The target is a DUF3077 domain-containing protein from Pseudomonas, possibly just one domain of it. Its binding site combines strands, nearby loops and a helical face.

Target sequence: MKLKTTGVATFACDTPKGKVELLRVMPGLAAEEVLQDVVKMLSCMTELTRRAMARPDDVEVLMRSGYYLNGMAKALVEDLLLGLHGESGATAH

Starting antibody Fv: VH: EVQLVQSGAEVKKPGESLRISCKGSGYYKIALKIEWVRQMPGKGLEWMGDIKLDDSAFNYSPSFQGHVTISADKSISTAYLQWSSLKASDTAMYYCARPNQSLGPMFAYWGQGTLVTVSS VL: DIVMTQTPLSLPVTPGEPASISCKSSQSLTVPDEDLNGLTWYLQKPGQSPQLLIYWASNRDSGVPDRFSGSGSGTDFTLKISRVEAEDVGVYYCQNNYSMHYTFGQGTKLEIK

Co-folded model of the target and the binder:
Amino acid sequence: MKLKTTGVATFACDTPKGKVELLRVMPGLAAEEVLQDVVKMLSCMTELTRRAMARPDDVEVLMRSGYYLNGMAKALVEDLLLGLHGESGATAH
Amino acid sequence: EVQLVQSGAEVKKPGESLRISCKGSGYYKIALKIEWVRQMPGKGLEWMGDIKLDDSAFNYSPSFQGHVTISADKSISTAYLQWSSLKASDTAMYYCARPNQSLGPMFAYWGQGTLVTVSS
Amino acid sequence: DIVMTQTPLSLPVTPGEPASISCKSSQSLTVPDEDLNGLTWYLQKPGQSPQLLIYWASNRDSGVPDRFSGSGSGTDFTLKISRVEAEDVGVYYCQNNYSMHYTFGQGTKLEIK
């Protein structure tokens, strides 16, 4: 597969001033490598959730960690989807 | 096709408020983002900031943060640029733009511009 | 923020002759490991909105004549017009797309002398 990231998608997080675009997906990354990293992020989120259910005193830090991993994984997948849908350009509309 | 249509020219006095708009036409797509650019009379282009239409996530240039407000209404595919109290130095042409989402962040599509004139 | 510096700021050219515009950035615009450069060129013709010319330093946008070419990497970039035509008059801008703060160069006004 020759799909690469476009660098358009961003990770945004909540701040007191509103939702701020904080990080951008780096352009030119190979899709297979990115998806492998997304799988790892999803595995980490599964483990963070499991530990949060078992460790009530740690729920905030565990869920906050999951929030960031989820946002980054979503941005990576969104960026790859943008590359897939727009490659022909003329038919994207 | 992709088109960006901006609201009409404005003539205002210092201290007045103003909101101008940029409406995207075409398909609703994920992560649609609108960029704002200022061009003062006889001067170059200045990137002001941007907003994602789907969740209103924003990113301001340090030079413009706190001086303007960028907002969006995704139900009508529209981004806004707003001043609470205009100054004469806000006199400029204001463009909106957006990337070609599949190629990268470059500003591939531009609106026609909105001329804002602020004079006493 | 990345500062973009264009030279010259004014470029009078005789029709049919070549033109060259330099753009330098205060930081490298090269994406690591991909040899990809986040540098874009625009043309703003008199009385018009800017239009995209070159993206990723060297790729012409659809409909841009092949007399326009972009080159460079890192911090040094060049836009060349092999044979200037009357329709090429306007202001040329470079722009950083490497960072999320998309700063522009000052512009280069190309005019026919």

Residues are numbered sequentially along each chain. H: and L: mark the antibody's heavy and light chains, and target residues have no prefix. All structures and binding effects here come from computation, not experiment. Each round modifies the incumbent, the best design so far.

## Round 1

Problem: What follows from H:Pro105Ser in CDR-H3 with L:Tyr98Ser in CDR-L3?

Solution: Binding is predicted to stay about the same, so the incumbent stands. H:Ser105 loses proline's faint contacts. The backbone hydrogen bond to Arg24 shifts from L:Tyr98 to L:Ser99, and H:Met106 meets Val8, perhaps compensating.

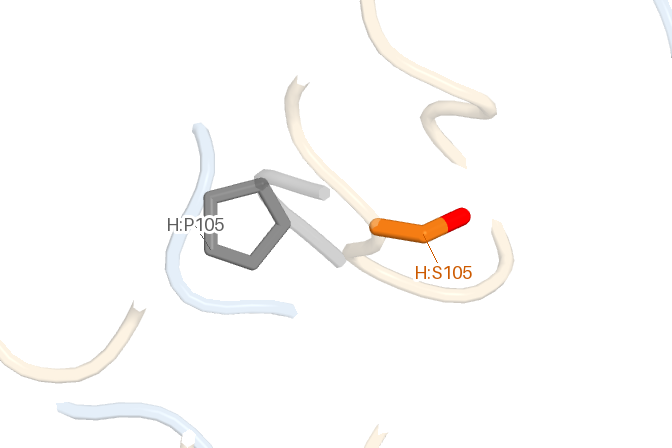
H:Pro105Ser, with the old side chain gray and the new orange; target residues, blue in close-ups, are too distant to appear. These views use one predicted model apiece and draw its polar contacts as dashes; only those that persist from model to model count as bonds in the text.

## Round 2

Problem: How does H:Ala31Val in CDR-H1 fare alongside L:Val31Phe in CDR-L1?

Solution: The pair is expected to help and is carried forward. H:Val31 brushes Glu78 and Leu82, where alanine had no steady contact. L:Phe31 retains Met26 and Pro27, and L:Leu36 joins in against Pro27. Added hydrophobic surface is a plausible cause, though neither change is isolated.

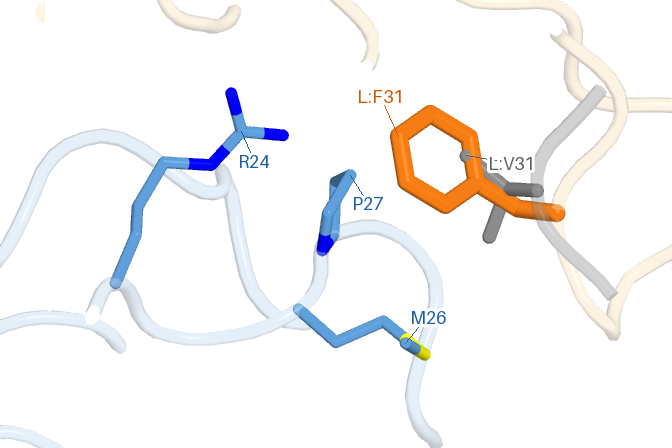
L:Val31Phe beside Arg24, Met26 and Pro27.

## Round 3

Problem: Does H:Lys52Arg in CDR-H2 matter?

Solution: It is predicted to strengthen binding and joins the incumbent. Arginine preserves lysine's hydrogen bonds to Thr10 and its contact with Glu21. It approaches the like-charged Lys19, but H:Asp55 gains a salt bridge to that lysine, which may outweigh the repulsion.

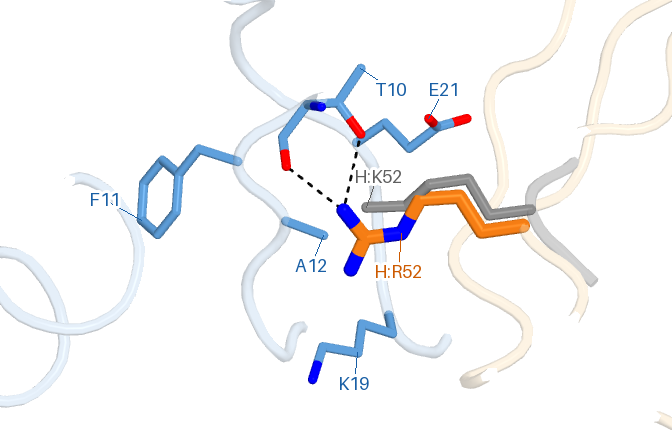
H:Lys52Arg with Thr10, Lys19 and Glu21.

## Round 4

Problem: What comes of combining H:Asp55Asn in CDR-H2 and H:Ser102Asp in CDR-H3?

Solution: The combination is computed to be unfavorable and is dropped. Neutral H:Asn55 still touches Lys19 but forfeits the salt bridge. H:Asp102 replaces light contacts with firmer ones at Gly83, Gly86 and Ser88, hydrogen bonding to the last. The lost charge pair may dominate, but either change could be responsible.

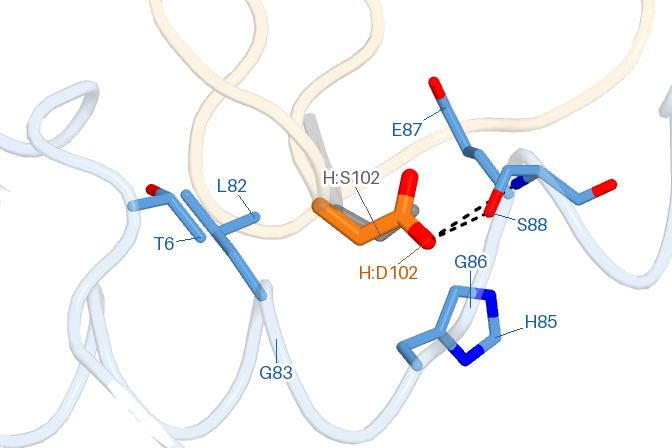
H:Ser102Asp near Gly83, Gly86 and Ser88.

## Round 5

Problem: What happens with H:Ile30Asp in CDR-H1?

Solution: Little difference is predicted, and isoleucine stays. It rests against Glu78 and Leu81, whereas aspartate finds no steady partner. Those helix contacts appear dispensable.

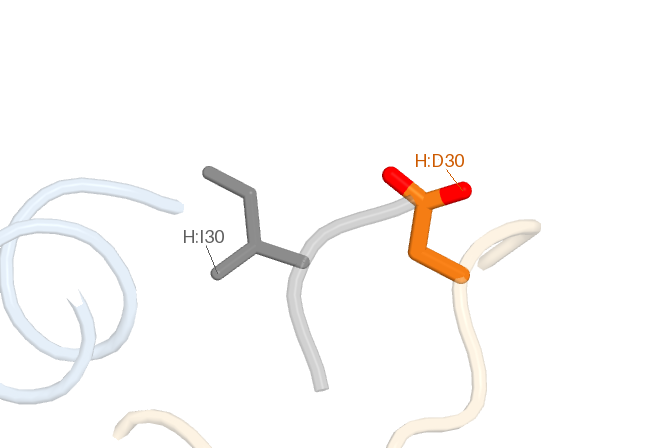
H:Ile30Asp, with no target residue close enough to draw.

## Round 6

Problem: How do H:Arg98His in CDR-H3 and L:Phe31Thr in CDR-L1 perform together?

Solution: They are predicted to impair binding, so neither is kept. Histidine loses arginine's salt bridge to Glu87, and the smaller threonine touches Met26 instead of Pro27. The bridge from L:Glu34 to Lys4 also disappears. Lost charge pairing or lost aromatic packing could explain the result.

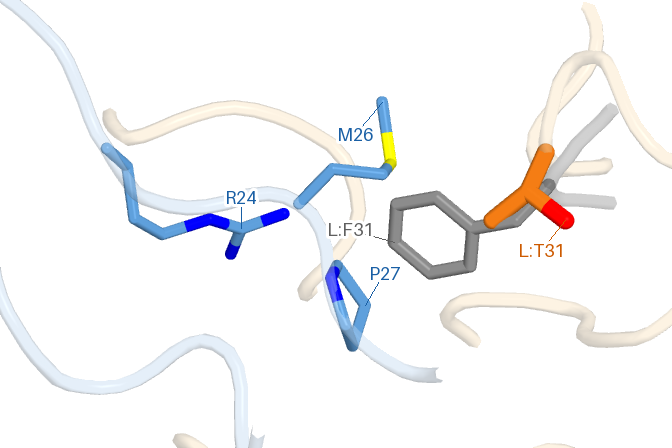
L:Phe31Thr near Arg24, Met26 and Pro27.

## Round 7

Problem: What is the effect of H:Lys33Gly in CDR-H1 plus L:Ser99Tyr in CDR-L3?

Solution: This pair is expected to hurt and is discarded. Glycine removes the salt bridge to Glu21, while tyrosine, like serine, only grazes Arg24. L:Asp33 takes over Lys4 from L:Glu34. Depriving Glu21 of its partner is the likelier cost, though it is not tested alone.

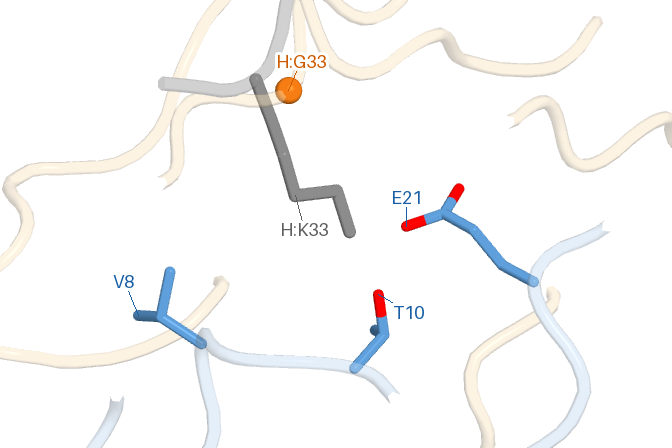
H:Lys33Gly with Val8, Thr10 and Glu21.

## Round 8

Problem: Does H:Tyr28Val in CDR-H1 alter binding?

Solution: The change is computed to be roughly neutral, leaving the incumbent in place. Valine gives up tyrosine's contact with His85, H:Ile30 and H:Val31 leave Glu78, and L:Glu34 releases Lys4. These contacts seem to contribute little.

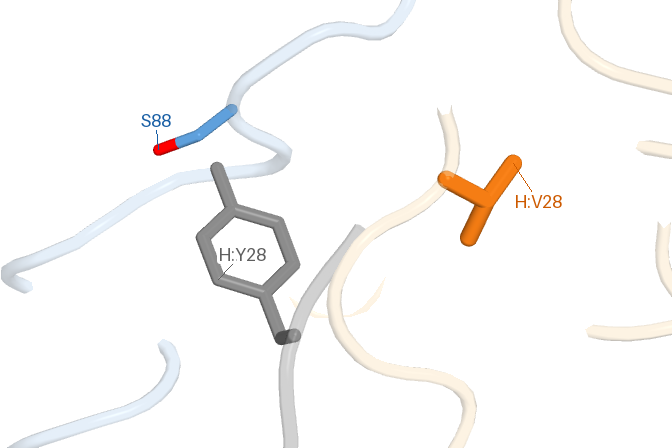
H:Tyr28Val with Ser88.

## Round 9

Problem: What does H:Ser102Pro do in CDR-H3?

Solution: It is predicted to weaken binding, and serine remains. Serine skims Thr6 and the region from Leu82 to Glu87; proline settles against Gly86, and the L:Glu34 bridge to Lys4 is lost. The contacts offer no clear explanation, though proline may constrain the loop awkwardly.

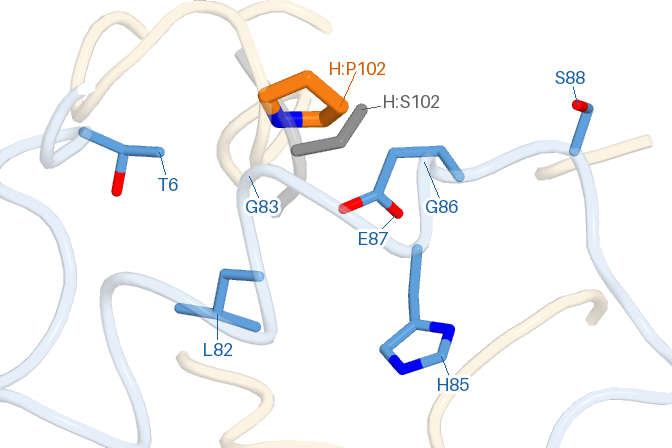
H:Ser102Pro near Thr6, Leu82, Gly86 and Glu87.

## Round 10

Problem: How does H:Ala57Pro in CDR-H2 fare?

Solution: It is expected to hurt greatly and is rejected. Proline adds Ala12 and Glu21 to alanine's Lys19 contact, but H:Arg52 loses its hold on Glu21. Next door, H:Phe58 pairs its backbone with the target strand, so a rigid ring may distort a closely fitted segment despite the extra contacts.

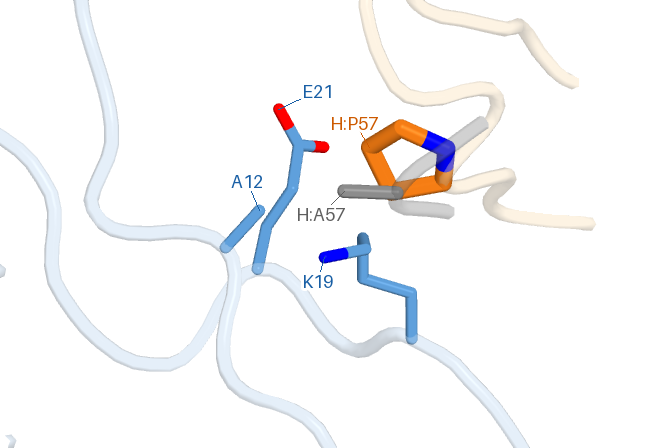
H:Ala57Pro against Ala12, Lys19 and Glu21.

## Round 11

Problem: What results from L:Glu34Gln in CDR-L1?

Solution: Predicted binding hardly moves, and glutamate is retained. Glutamine loses the Lys4 salt bridge and makes no steady contact. Losing that bridge therefore probably does not explain the earlier setbacks.

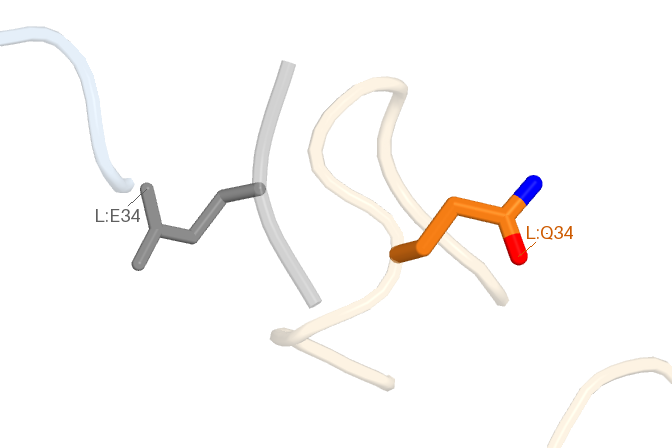
L:Glu34Gln, with no target residue near enough to show.

## Round 12

Problem: What about L:Tyr98Trp in CDR-L3?

Solution: No real effect is expected, so the incumbent holds. Both residues hydrogen bond to Arg24 through their backbone, which a larger ring need not disturb.

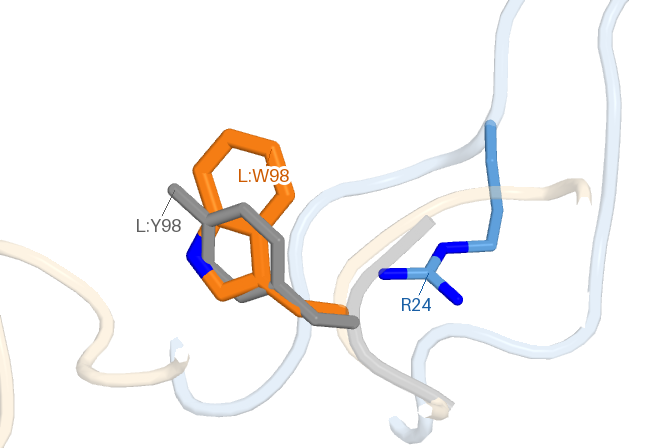
L:Tyr98Trp beside Arg24.

## Round 13

Problem: How does H:Tyr28Leu in CDR-H1 compare?

Solution: It is predicted to bind about equally and is not adopted. Tyrosine's packing against His85 gives way to glancing contacts with His85 and Glu87. As with valine, the aromatic ring appears optional.

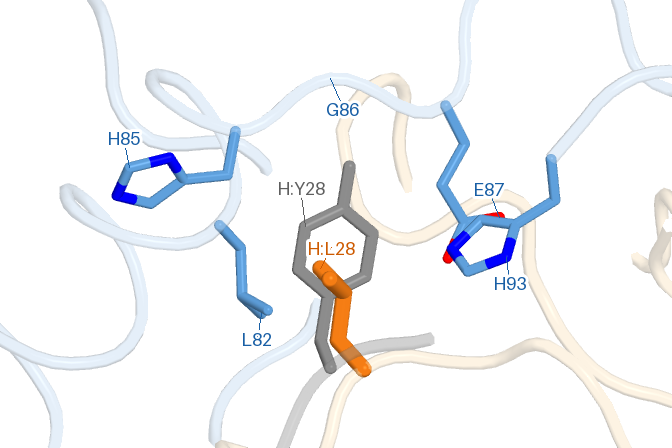
H:Tyr28Leu near His85 and Glu87.

## Round 14

Problem: What follows from H:Gln101Ile in CDR-H3?

Solution: The change is computed to be unfavorable and is set aside. Isoleucine keeps Leu82 and adds a backbone hydrogen bond to Glu87, while H:Ile30 and H:Val31 lose helix contacts. Similar losses were tolerated earlier, so the cause is unclear; the branched side chain may fit less comfortably.

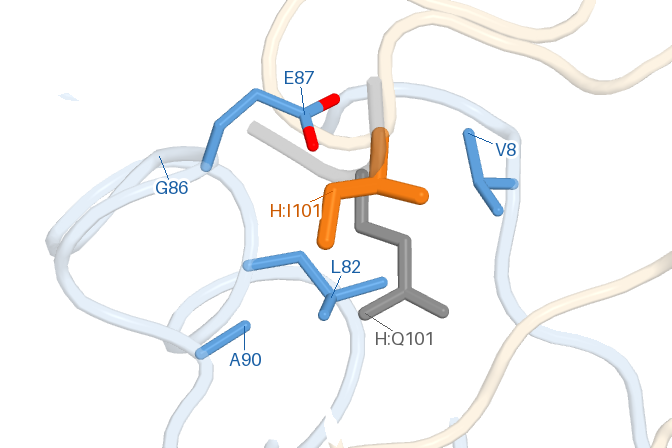
H:Gln101Ile with Val8, Leu82 and Glu87.

## Round 15

Problem: Does H:Asp55Glu in CDR-H2 make a difference?

Solution: It is predicted to improve binding, giving a new incumbent. Aspartate pairs with Lys19 alone; the longer glutamate bridges Lys19 and Lys74 and rests on Ala12. H:Val31 also gains Val8 and Ala9. The added reach seems to outweigh proximity to acidic Glu78 and a lost hydrogen bond from H:Arg52 to Thr10.

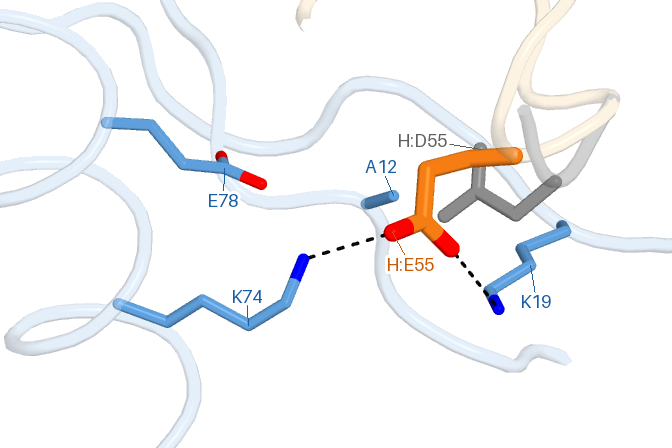
H:Asp55Glu among Ala12, Lys19, Lys74 and Glu78.

## Round 16

Problem: What happens with H:Asp50Phe in CDR-H2?

Solution: It is predicted to weaken binding sharply, and aspartate stays. Phenylalanine replaces a like-charge approach to Glu21 with direct packing, but the salt bridges from H:Lys33 to Glu21 and H:Glu55 to Lys19 both break. The bulky ring probably disrupts the charged network, which aspartate may help organize.

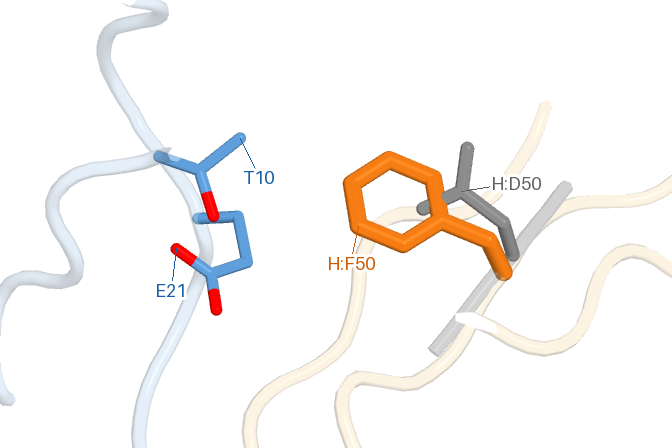
H:Asp50Phe beside Thr10 and Glu21.

## Round 17

Problem: What is the effect of H:Ser56Ala in CDR-H2?

Solution: It is computed to be about neutral and is not kept. Either residue merely brushes Lys19, suggesting that the hydroxyl adds little.

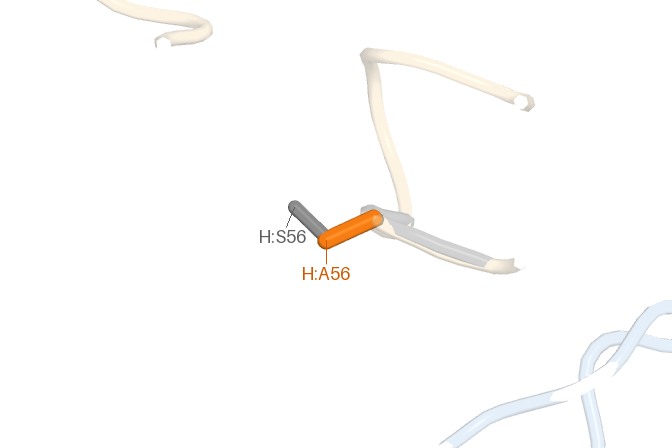
H:Ser56Ala, with no target residue within drawing range.

## Round 18

Problem: How does L:Tyr98Phe in CDR-L3 fare?

Solution: Binding is expected to be essentially unchanged, so tyrosine remains. The backbone hydrogen bond to Arg24 survives, as it does with tryptophan, and seems indifferent to which ring is attached.

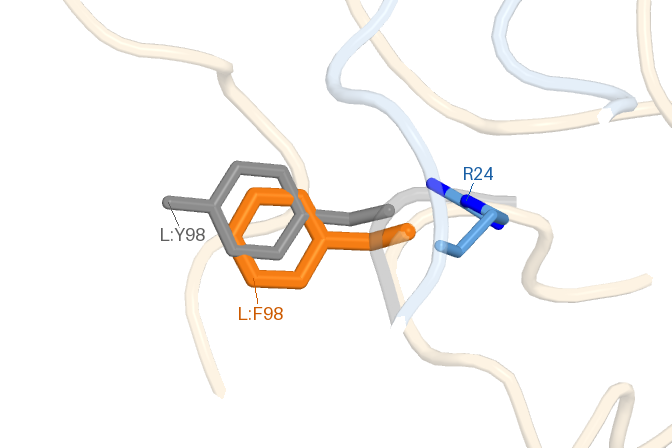
L:Tyr98Phe beside Arg24.

## The resulting design

The best design comes from round 15 and carries H:Ala31Val, H:Lys52Arg, H:Asp55Glu and L:Val31Phe. It is predicted to bind far better than the starting antibody, with a confidently modelled interface.

Final sequence: VH: EVQLVQSGAEVKKPGESLRISCKGSGYYKIVLKIEWVRQMPGKGLEWMGDIRLDESAFNYSPSFQGHVTISADKSISTAYLQWSSLKASDTAMYYCARPNQSLGPMFAYWGQGTLVTVSS VL: DIVMTQTPLSLPVTPGEPASISCKSSQSLTFPDEDLNGLTWYLQKPGQSPQLLIYWASNRDSGVPDRFSGSGSGTDFTLKISRVEAEDVGVYYCQNNYSMHYTFGQGTKLEIK

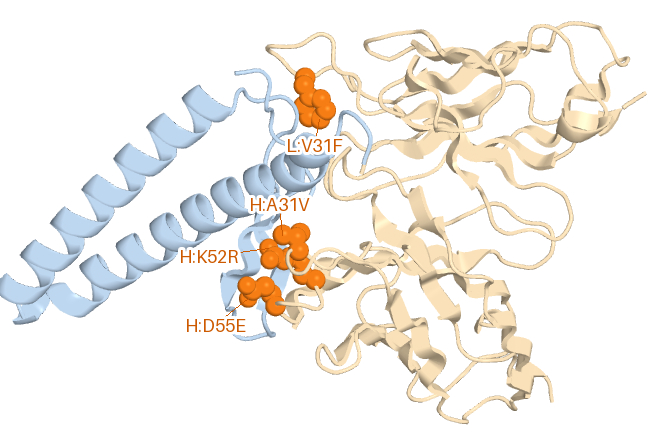
The final complex, with the target pale blue, the binder pale orange and side chains that differ from the start as orange spheres.

## What this target wants

The predictions favor a charged network around the target strand: H:Lys33 facing Glu21, H:Arg52 reaching Thr10 and Glu78, and a long acid at H:Glu55 spanning Lys19 and Lys74. H:Phe58 pairs its backbone with Lys19 and Glu21, while the CDR-L3 backbone holds Arg24.

They also favor hydrophobic side chains at H:Val31, against Val8, Ala9 and Leu82, and at L:Phe31, against Pro27, although these are supported only as a pair. H:Tyr28, H:Ile30, H:Ser56, L:Glu34 and L:Tyr98 tolerate the substitutions tried.

Above all, the predictions argue against a bulky ring replacing H:Asp50 or a proline replacing H:Ala57. They also disfavor H:Gln101Ile and H:Ser102Pro and, less certainly, removing the charge of H:Lys33, H:Arg98 or the acid at heavy-chain position 55. Extra contacts appear to be a poor trade when they unsettle the network around Glu21.